# Fitting a nanobody to a STAS/SEC14 domain

An exposed β-sheet poses a mixed chemical problem for a binder: backbone groups along its edge need hydrogen-bond partners, nonpolar side chains need cover, and nearby charges are costly to bury unpaired. The STAS/SEC14 domain-containing protein from Nonlabens presented such a surface to a nanobody. All structures and binding effects described here were computed, and none was measured.

Target sequence: MKELRYYDLGYSEVFIFENYLINQIKEGEIVTVDHAQVLKAMINKHFSNRKMIYIGNRVHSYSVNPLVYLKVAEIDNLLGIGIVANSEIKQSTANYEKQFSAKPFKIFSNMNEAIVWATEQISLWT

Starting nanobody: QWQLVESGGGLVQAGGSLRLSCTASGFPVSNHLMGWYRQTAGNEREWVAFISHLGFTKYADSVKGRFTISRDNAKNTVYLQMNSLKPEDTAVYYCATTVGRGESTFSWGQGTPVTVSS

Folding the sequences together gives this model.
């Protein structure tokens, strides 16, 4: 990708790549259905007519309203959700959230592993 | 009014190293996405590395493992340490930052030329 596509949403930053995006949410945020709607619009804009993977880089502590996952399930070209979490507490929180996701949901300790997984998931749909 | 001023470019032999600097005025580098792009004659600029205001870094595959982006907030400066340089790294290197909320547009410095000879 020759040009970096980036969004500063105030509550998070989003980095757009060819078949995945990386979202990094600020400390102390509460992720709501309205946030999921913004994400859905962004995915429709940048990934129209192709499959993609969401990667959440969970560097900071935040909470997710479980109803978000109902909205996320509506995103047909989203193949899966990868969460990068570098502590046992963040990994445990992400494991709890996994049960609410209709999409494949996988937890990683580092970003490189998440990107490899995303690439593999995209290649399975070719 | 804000500015980005690049420095540190030059001529270097293949396998050598350079450190590029980008000093910002008019805004704190800690509050913005900062990055480096490069451009060869007749081609579009391509991103090389970035560091977000929340601390996330990423590198283009062609430079991964050889280049390191870093930030010194006290000097309001971003660096690109370029090691194991190759002739294909020859380009004008631009410091870049984003402005605005939502989908950001990039603003650039004037660029610093880097030539890597074999």
């Amino acid at each position: 990708m020759k040009e970096l596509r980036y969004y500063d949403l105030g509550y998070s930053e989003v980095f757009i790549f060819e078949n995945y995006l990386i979202n990094q949410i600020k400390e102390g945020e509460i992720v709501t259905v309205d946030h999921a709607q913004v994400l859905k619009a962004m995915i429709n804009k940048h990934f129209s007519n192709r499959k993609m993977i969401y990667i959440g880089n969970r560097v900071h502590s935040y909470s997710v309203n479980p109803l978000v996952y109902l909205k996320v399930a509506e995103i047909d070209n989203l193949l899966g959700i990868g969460i990068v979490a570098n502590s046992e507490i963040k990994q445990s929180t992400a494991n709890y959230e996994k049960q609410f996701s209709a999409k494949p949901f996988k937890i990683f300790s580092n970003m490189n592993e998440a990107i490899v997984w995303a690439t593999e998931q995209i290649s399975l749909w070719t | 009014q804000w500015q980005l001023v690049e420095s540190g470019g030059g001529l270097v032999q293949a396998g050598g190293s350079l450190r590029l600097s980008c000093t910002a005025s008019g805004f704190p580098v800690s509050n913005h996405l900062m990055g480096w792009y490069r451009q060869t004659a007749g081609n579009e600029r391509e991103w090389v590395a970035f560091i977000s205001h929340l601390g996330f870094t990423k590198y283009a595959d062609s430079v991964k493992g050889r280049f390191t982006i870093s930030r010194d907030n006290a000097k309001n400066t971003v660096y690109l340490q370029m090691n194991s340089l190759k002739p294909e790294d020859t380009a004008v290197y631009y410091c870049a930052t984003t402005v605005g909320r939502g989908e950001s547009t990039f603003s650039w410095g004037q660029g610093t030329p880097v030539t890597v000879s074999s």

Residues are numbered sequentially along each chain, without an antibody numbering scheme. Initially, the binder's CDR3 loop paired its backbone with the target strand carrying Y6 and D8, while CDR2 lay against target E13, F15 and their neighbors. Each trial modified the template, meaning the best design up to that point.

## Trial 1: H53->R

The CDR2 substitution H53->R raised predicted affinity. Histidine had rested against target E13. Arginine formed a salt bridge with target D8 and a hydrogen bond to the backbone of G10, while its own backbone bonded to E13. Binder L33 also gained contact with target L4. The longer side chain probably helped by reaching polar partners that histidine had missed. This variant became the template.

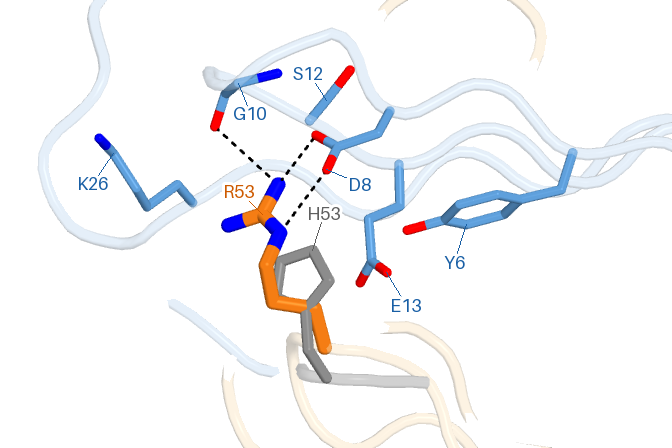
H53->R is shown with the old side chain in gray, the new one in orange, and target residues, including D8, G10 and E13, in blue. Throughout, dashed lines are the polar contacts of just the one model drawn; the description keeps to bonds found in a majority of the models.

## Trial 2: R53->T and E103->R

Combining R53->T with E103->R gave a far poorer predicted binder, which was discarded. In the template, R53 had paired with target D8, and E103 with target K45 and Y7. The variant could not be placed reliably on the target. Shortening one side chain and reversing the other's charge plausibly removed both salt bridges, but their separate costs were unknown.

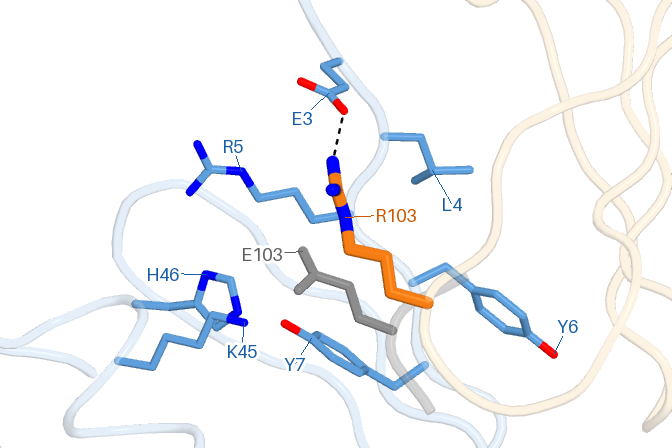
E103->R is shown near target R5, Y7 and K45.

## Trial 3: F56->Y and S104->W

The calculation strongly disfavored F56->Y with S104->W, and the template stood. Binder F56 had nestled among target F15, I22 and M111, while S104 paired with the backbone of target Y6. No dependable binding geometry emerged. A hydroxyl in nonpolar surroundings, a bulky indole beside the paired strand, or both might have been responsible.

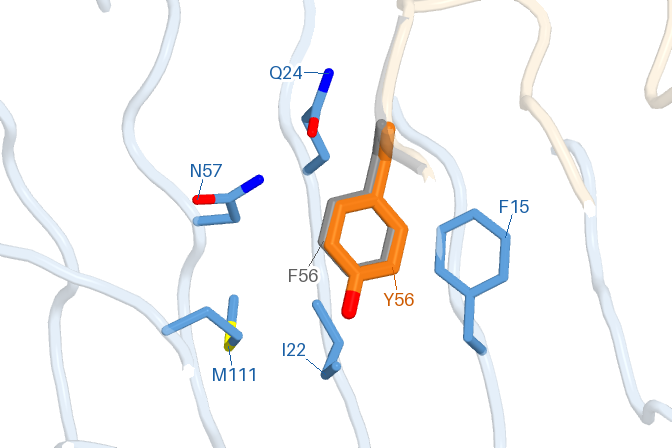
F56->Y is shown among target F15, I22 and M111.

## Trial 4: L54->R

Predicted affinity fell sharply with L54->R, so leucine was retained. It had lain against target E13, Q24 and K26, with its backbone hydrogen-bonded to the first two. The variant's placement was uncertain, but a longer, positive side chain near K26 may have brought repulsion or crowding.

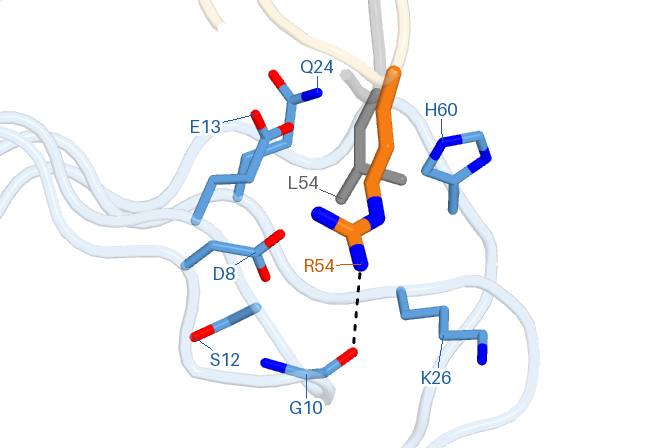
L54->R is shown beside target E13, Q24 and K26.

## Trial 5: S52->T

S52->T was predicted to be deleterious and was not kept. Serine had hydrogen-bonded to target E13 and touched F15; threonine touched both but lost the bond. Although both residues carry a hydroxyl, threonine's extra methyl group probably hindered its alignment with the carboxylate.

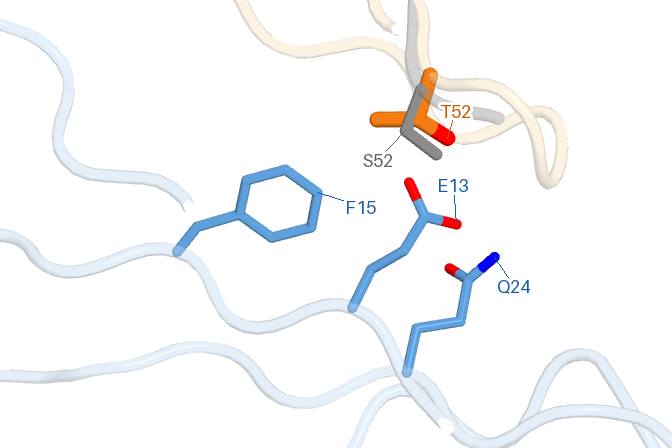
S52->T is shown with target E13, F15 and Q24.

## Trial 6: T98->S

In CDR3, T98->S produced a better predicted binder and a new template. Both side chains contacted target Y6, and binder R53 gained packing against target E13. Removing a methyl group may have let the loops settle differently, although the contacts offered no clear explanation.

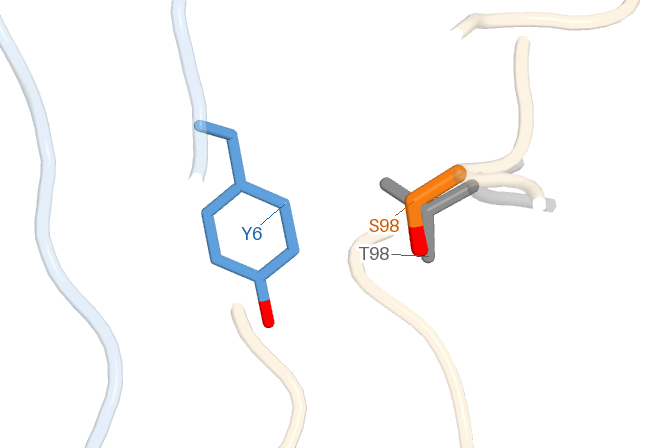
T98->S is shown next to target Y6.

## Trial 7: S52->I and R53->H

Together, S52->I and R53->H were expected to reduce affinity greatly, and neither was adopted. The modelled complex was too uncertain to interpret. However, isoleucine lacks the hydroxyl that had bonded to target E13, and histidine had not reached target D8 in the starting design, so both substitutions could have contributed.

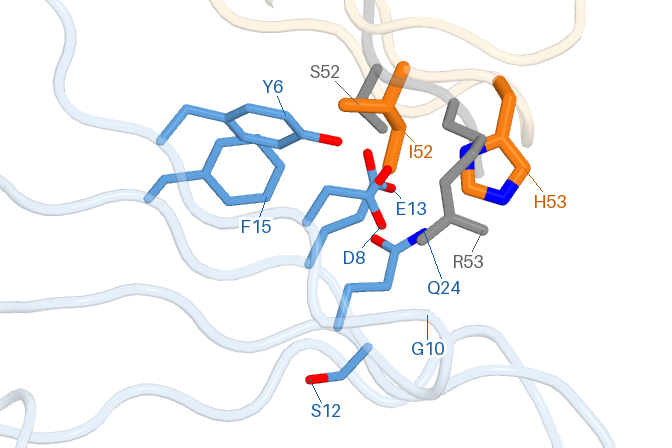
S52->I and R53->H are superimposed on the template's pose near target D8, E13 and F15.

## Trial 8: S104->A

S104->A was predicted to be neutral, leaving the template unchanged. Alanine preserved both the backbone hydrogen bond and the packing with target Y6. Because that bond joined two main chains, the serine hydroxyl appeared dispensable.

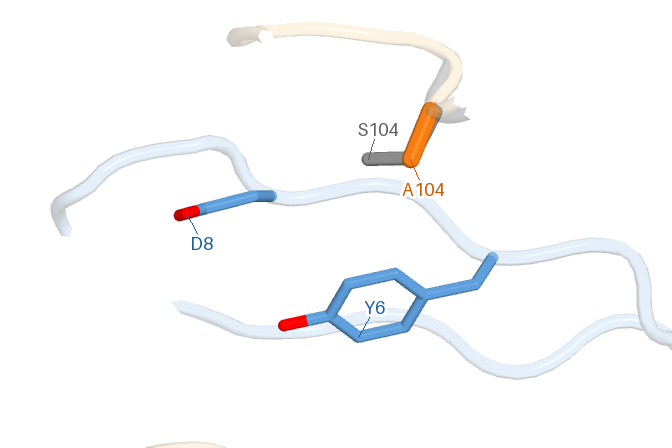
S104->A is shown beside target Y6 and D8.

## Trial 9: T57->I and S104->A

The calculation favored T57->I combined with S104->A, and both entered the template. Binder A104 again kept the interactions with target Y6, while neither residue at binder position 57 made a persistent target contact. Since S104->A alone had been neutral, the gain probably came from I57 or from the combination. The contacts did not explain it.

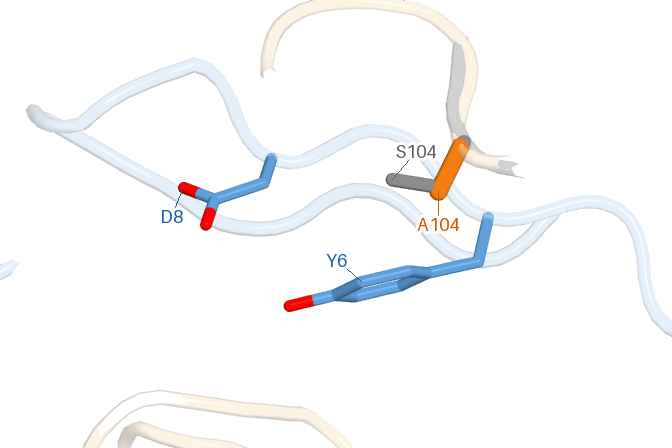
S104->A, one of the paired substitutions, is shown with target Y6 and D8.

## Trial 10: F56->L

F56->L lowered predicted affinity, so phenylalanine stayed. Its ring had spanned target F15, I22, N57 and M111, whereas leucine reached only F15. Hydrophobicity alone seemed insufficient, and this patch apparently called for the ring's size and shape as well.

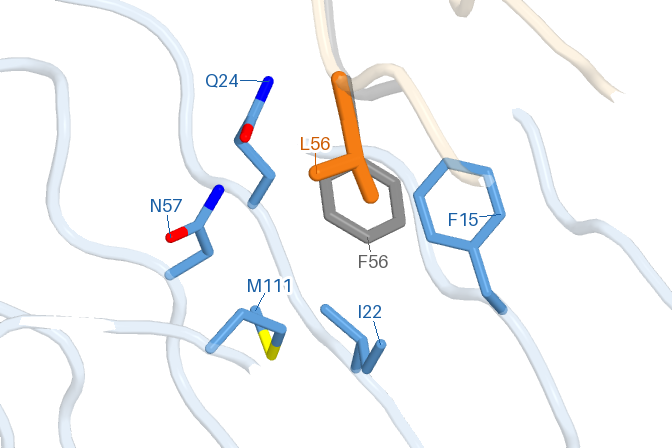
F56->L is shown among target F15, I22, N57 and M111.

## Trial 11: R53->A and F56->A

The double substitution R53->A and F56->A was predicted to be highly deleterious and was set aside. A53 kept its backbone bond to target E13 but lost the links to D8 and G10, and A56 touched only target F15. Binder L33 and F106 also lost contact with target L4. Trimming both side chains thus seemed to loosen the interface beyond CDR2.

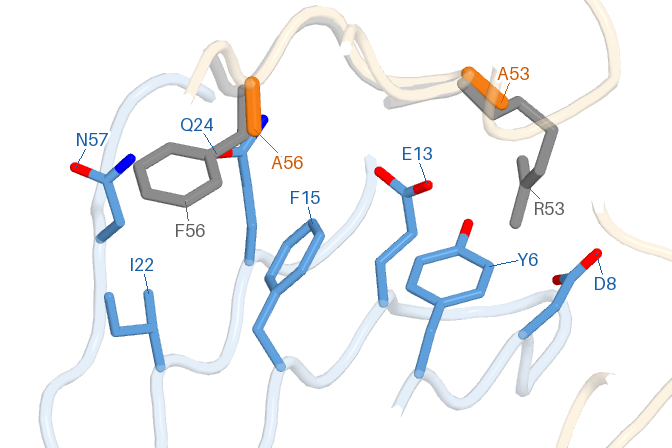
R53->A and F56->A are shown with target D8, E13, F15 and I22.

## Trial 12: L54->V and G102->P

A much poorer predicted binder resulted from L54->V with G102->P, and the template was retained. Valine lay against target V59 and H60, without leucine's backbone bonds to E13 and Q24. Proline, which has no amide hydrogen, lost glycine's backbone bond with target D8 and only grazed that strand.

Other contacts shifted too: binder R53 traded its backbone bond to target E13 for a salt bridge, and binder Y37 bonded to the backbone of target L4. These new interactions evidently did not compensate, though the loss could not be assigned to either substitution alone.

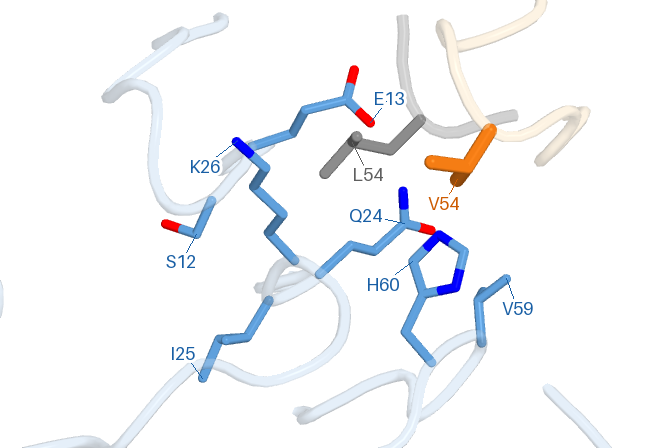
L54->V is shown near target E13, Q24, V59 and H60.

## Trial 13: R53->Y and G102->N

Predicted affinity was essentially unchanged by R53->Y with G102->N, so neither was carried forward. Tyrosine replaced the salt bridge to target D8 with a hydrogen bond and leaned against D8 and E13. Asparagine maintained the backbone pairing with D8. Unless opposing effects cancelled, reaching D8 from binder position 53 mattered more than carrying a positive charge.

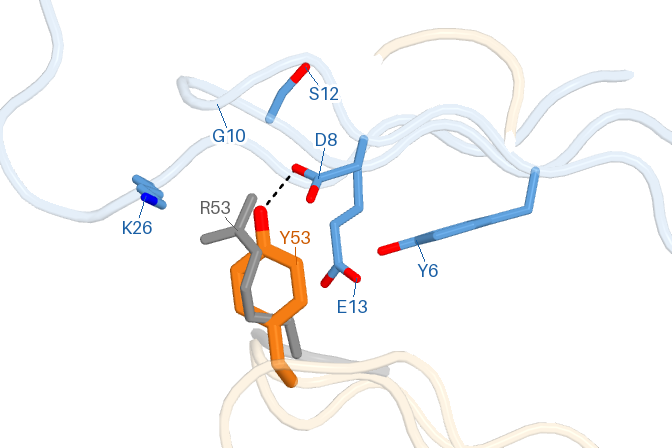
R53->Y is shown beside target D8, G10 and E13.

## Trial 14: A104->M

The calculation neither favored nor disfavored A104->M, and alanine remained. Methionine kept the backbone bond to target Y6 and extended its packing to Y7 and D8, while binder F106 also reached Y6. The added contact brought no net predicted benefit, perhaps because ordering a flexible side chain carries a cost.

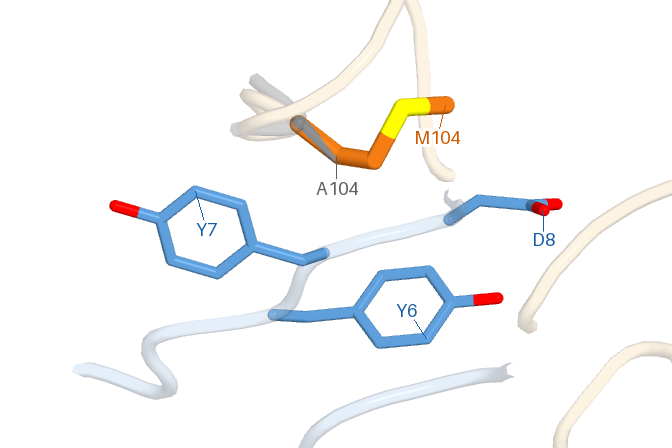
A104->M is shown along target Y6, Y7 and D8.

## Trial 15: S52->K and F106->L

S52->K with F106->L was expected to reduce affinity severely and was rejected. Binder S52 had bonded to target E13, and F106 had covered target L4. No trustworthy arrangement was found for the variant. Lysine may have been too long for serine's place despite the nearby negative charge, and leucine may have covered L4 less well.

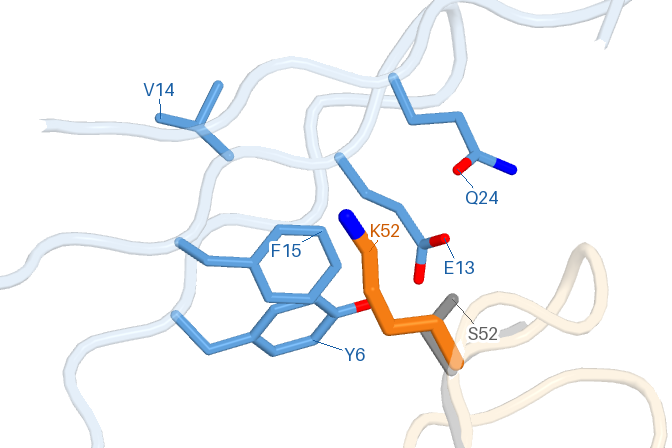
S52->K is superimposed on the template's pose near target E13, F15 and Q24.

## The design carrying H53->R, T57->I, T98->S and S104->A

The template from trial 9 was the best overall. It was a far better predicted binder than the start, and its interface was modelled with confidence.

Final nanobody: QWQLVESGGGLVQAGGSLRLSCTASGFPVSNHLMGWYRQTAGNEREWVAFISRLGFIKYADSVKGRFTISRDNAKNTVYLQMNSLKPEDTAVYYCATSVGRGEATFSWGQGTPVTVSS

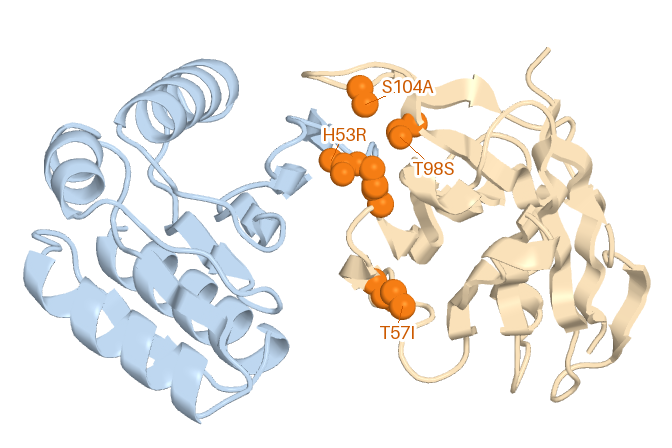
The whole final complex is shown with the target in pale blue, the binder in pale orange, and side chains that differ from the start as orange spheres.

In the binder's CDR2, the predictions favored a small hydroxyl at 52 for target E13, a long hydrogen-bonding side chain at 53 for target D8, leucine at 54 beside target Q24 and K26, and phenylalanine at 56 against target F15, I22 and M111. Serine at 98 and isoleucine at 57, the latter tested only with A104, were favored for less evident reasons.

In CDR3, the favored designs kept backbone pairing from positions 102 and 104 to target D8 and Y6, with serine, alanine or methionine all tolerated at 104. They also retained acidic E103 near target K45 and aromatic F106 on target L4, although neither was varied alone.

The predictions argued against threonine at 52, arginine at 54 and leucine at 56. Evidence from paired substitutions also cautioned against larger residues at 52, short ones at 53, proline at 102, charge reversal at 103 and tryptophan at 104.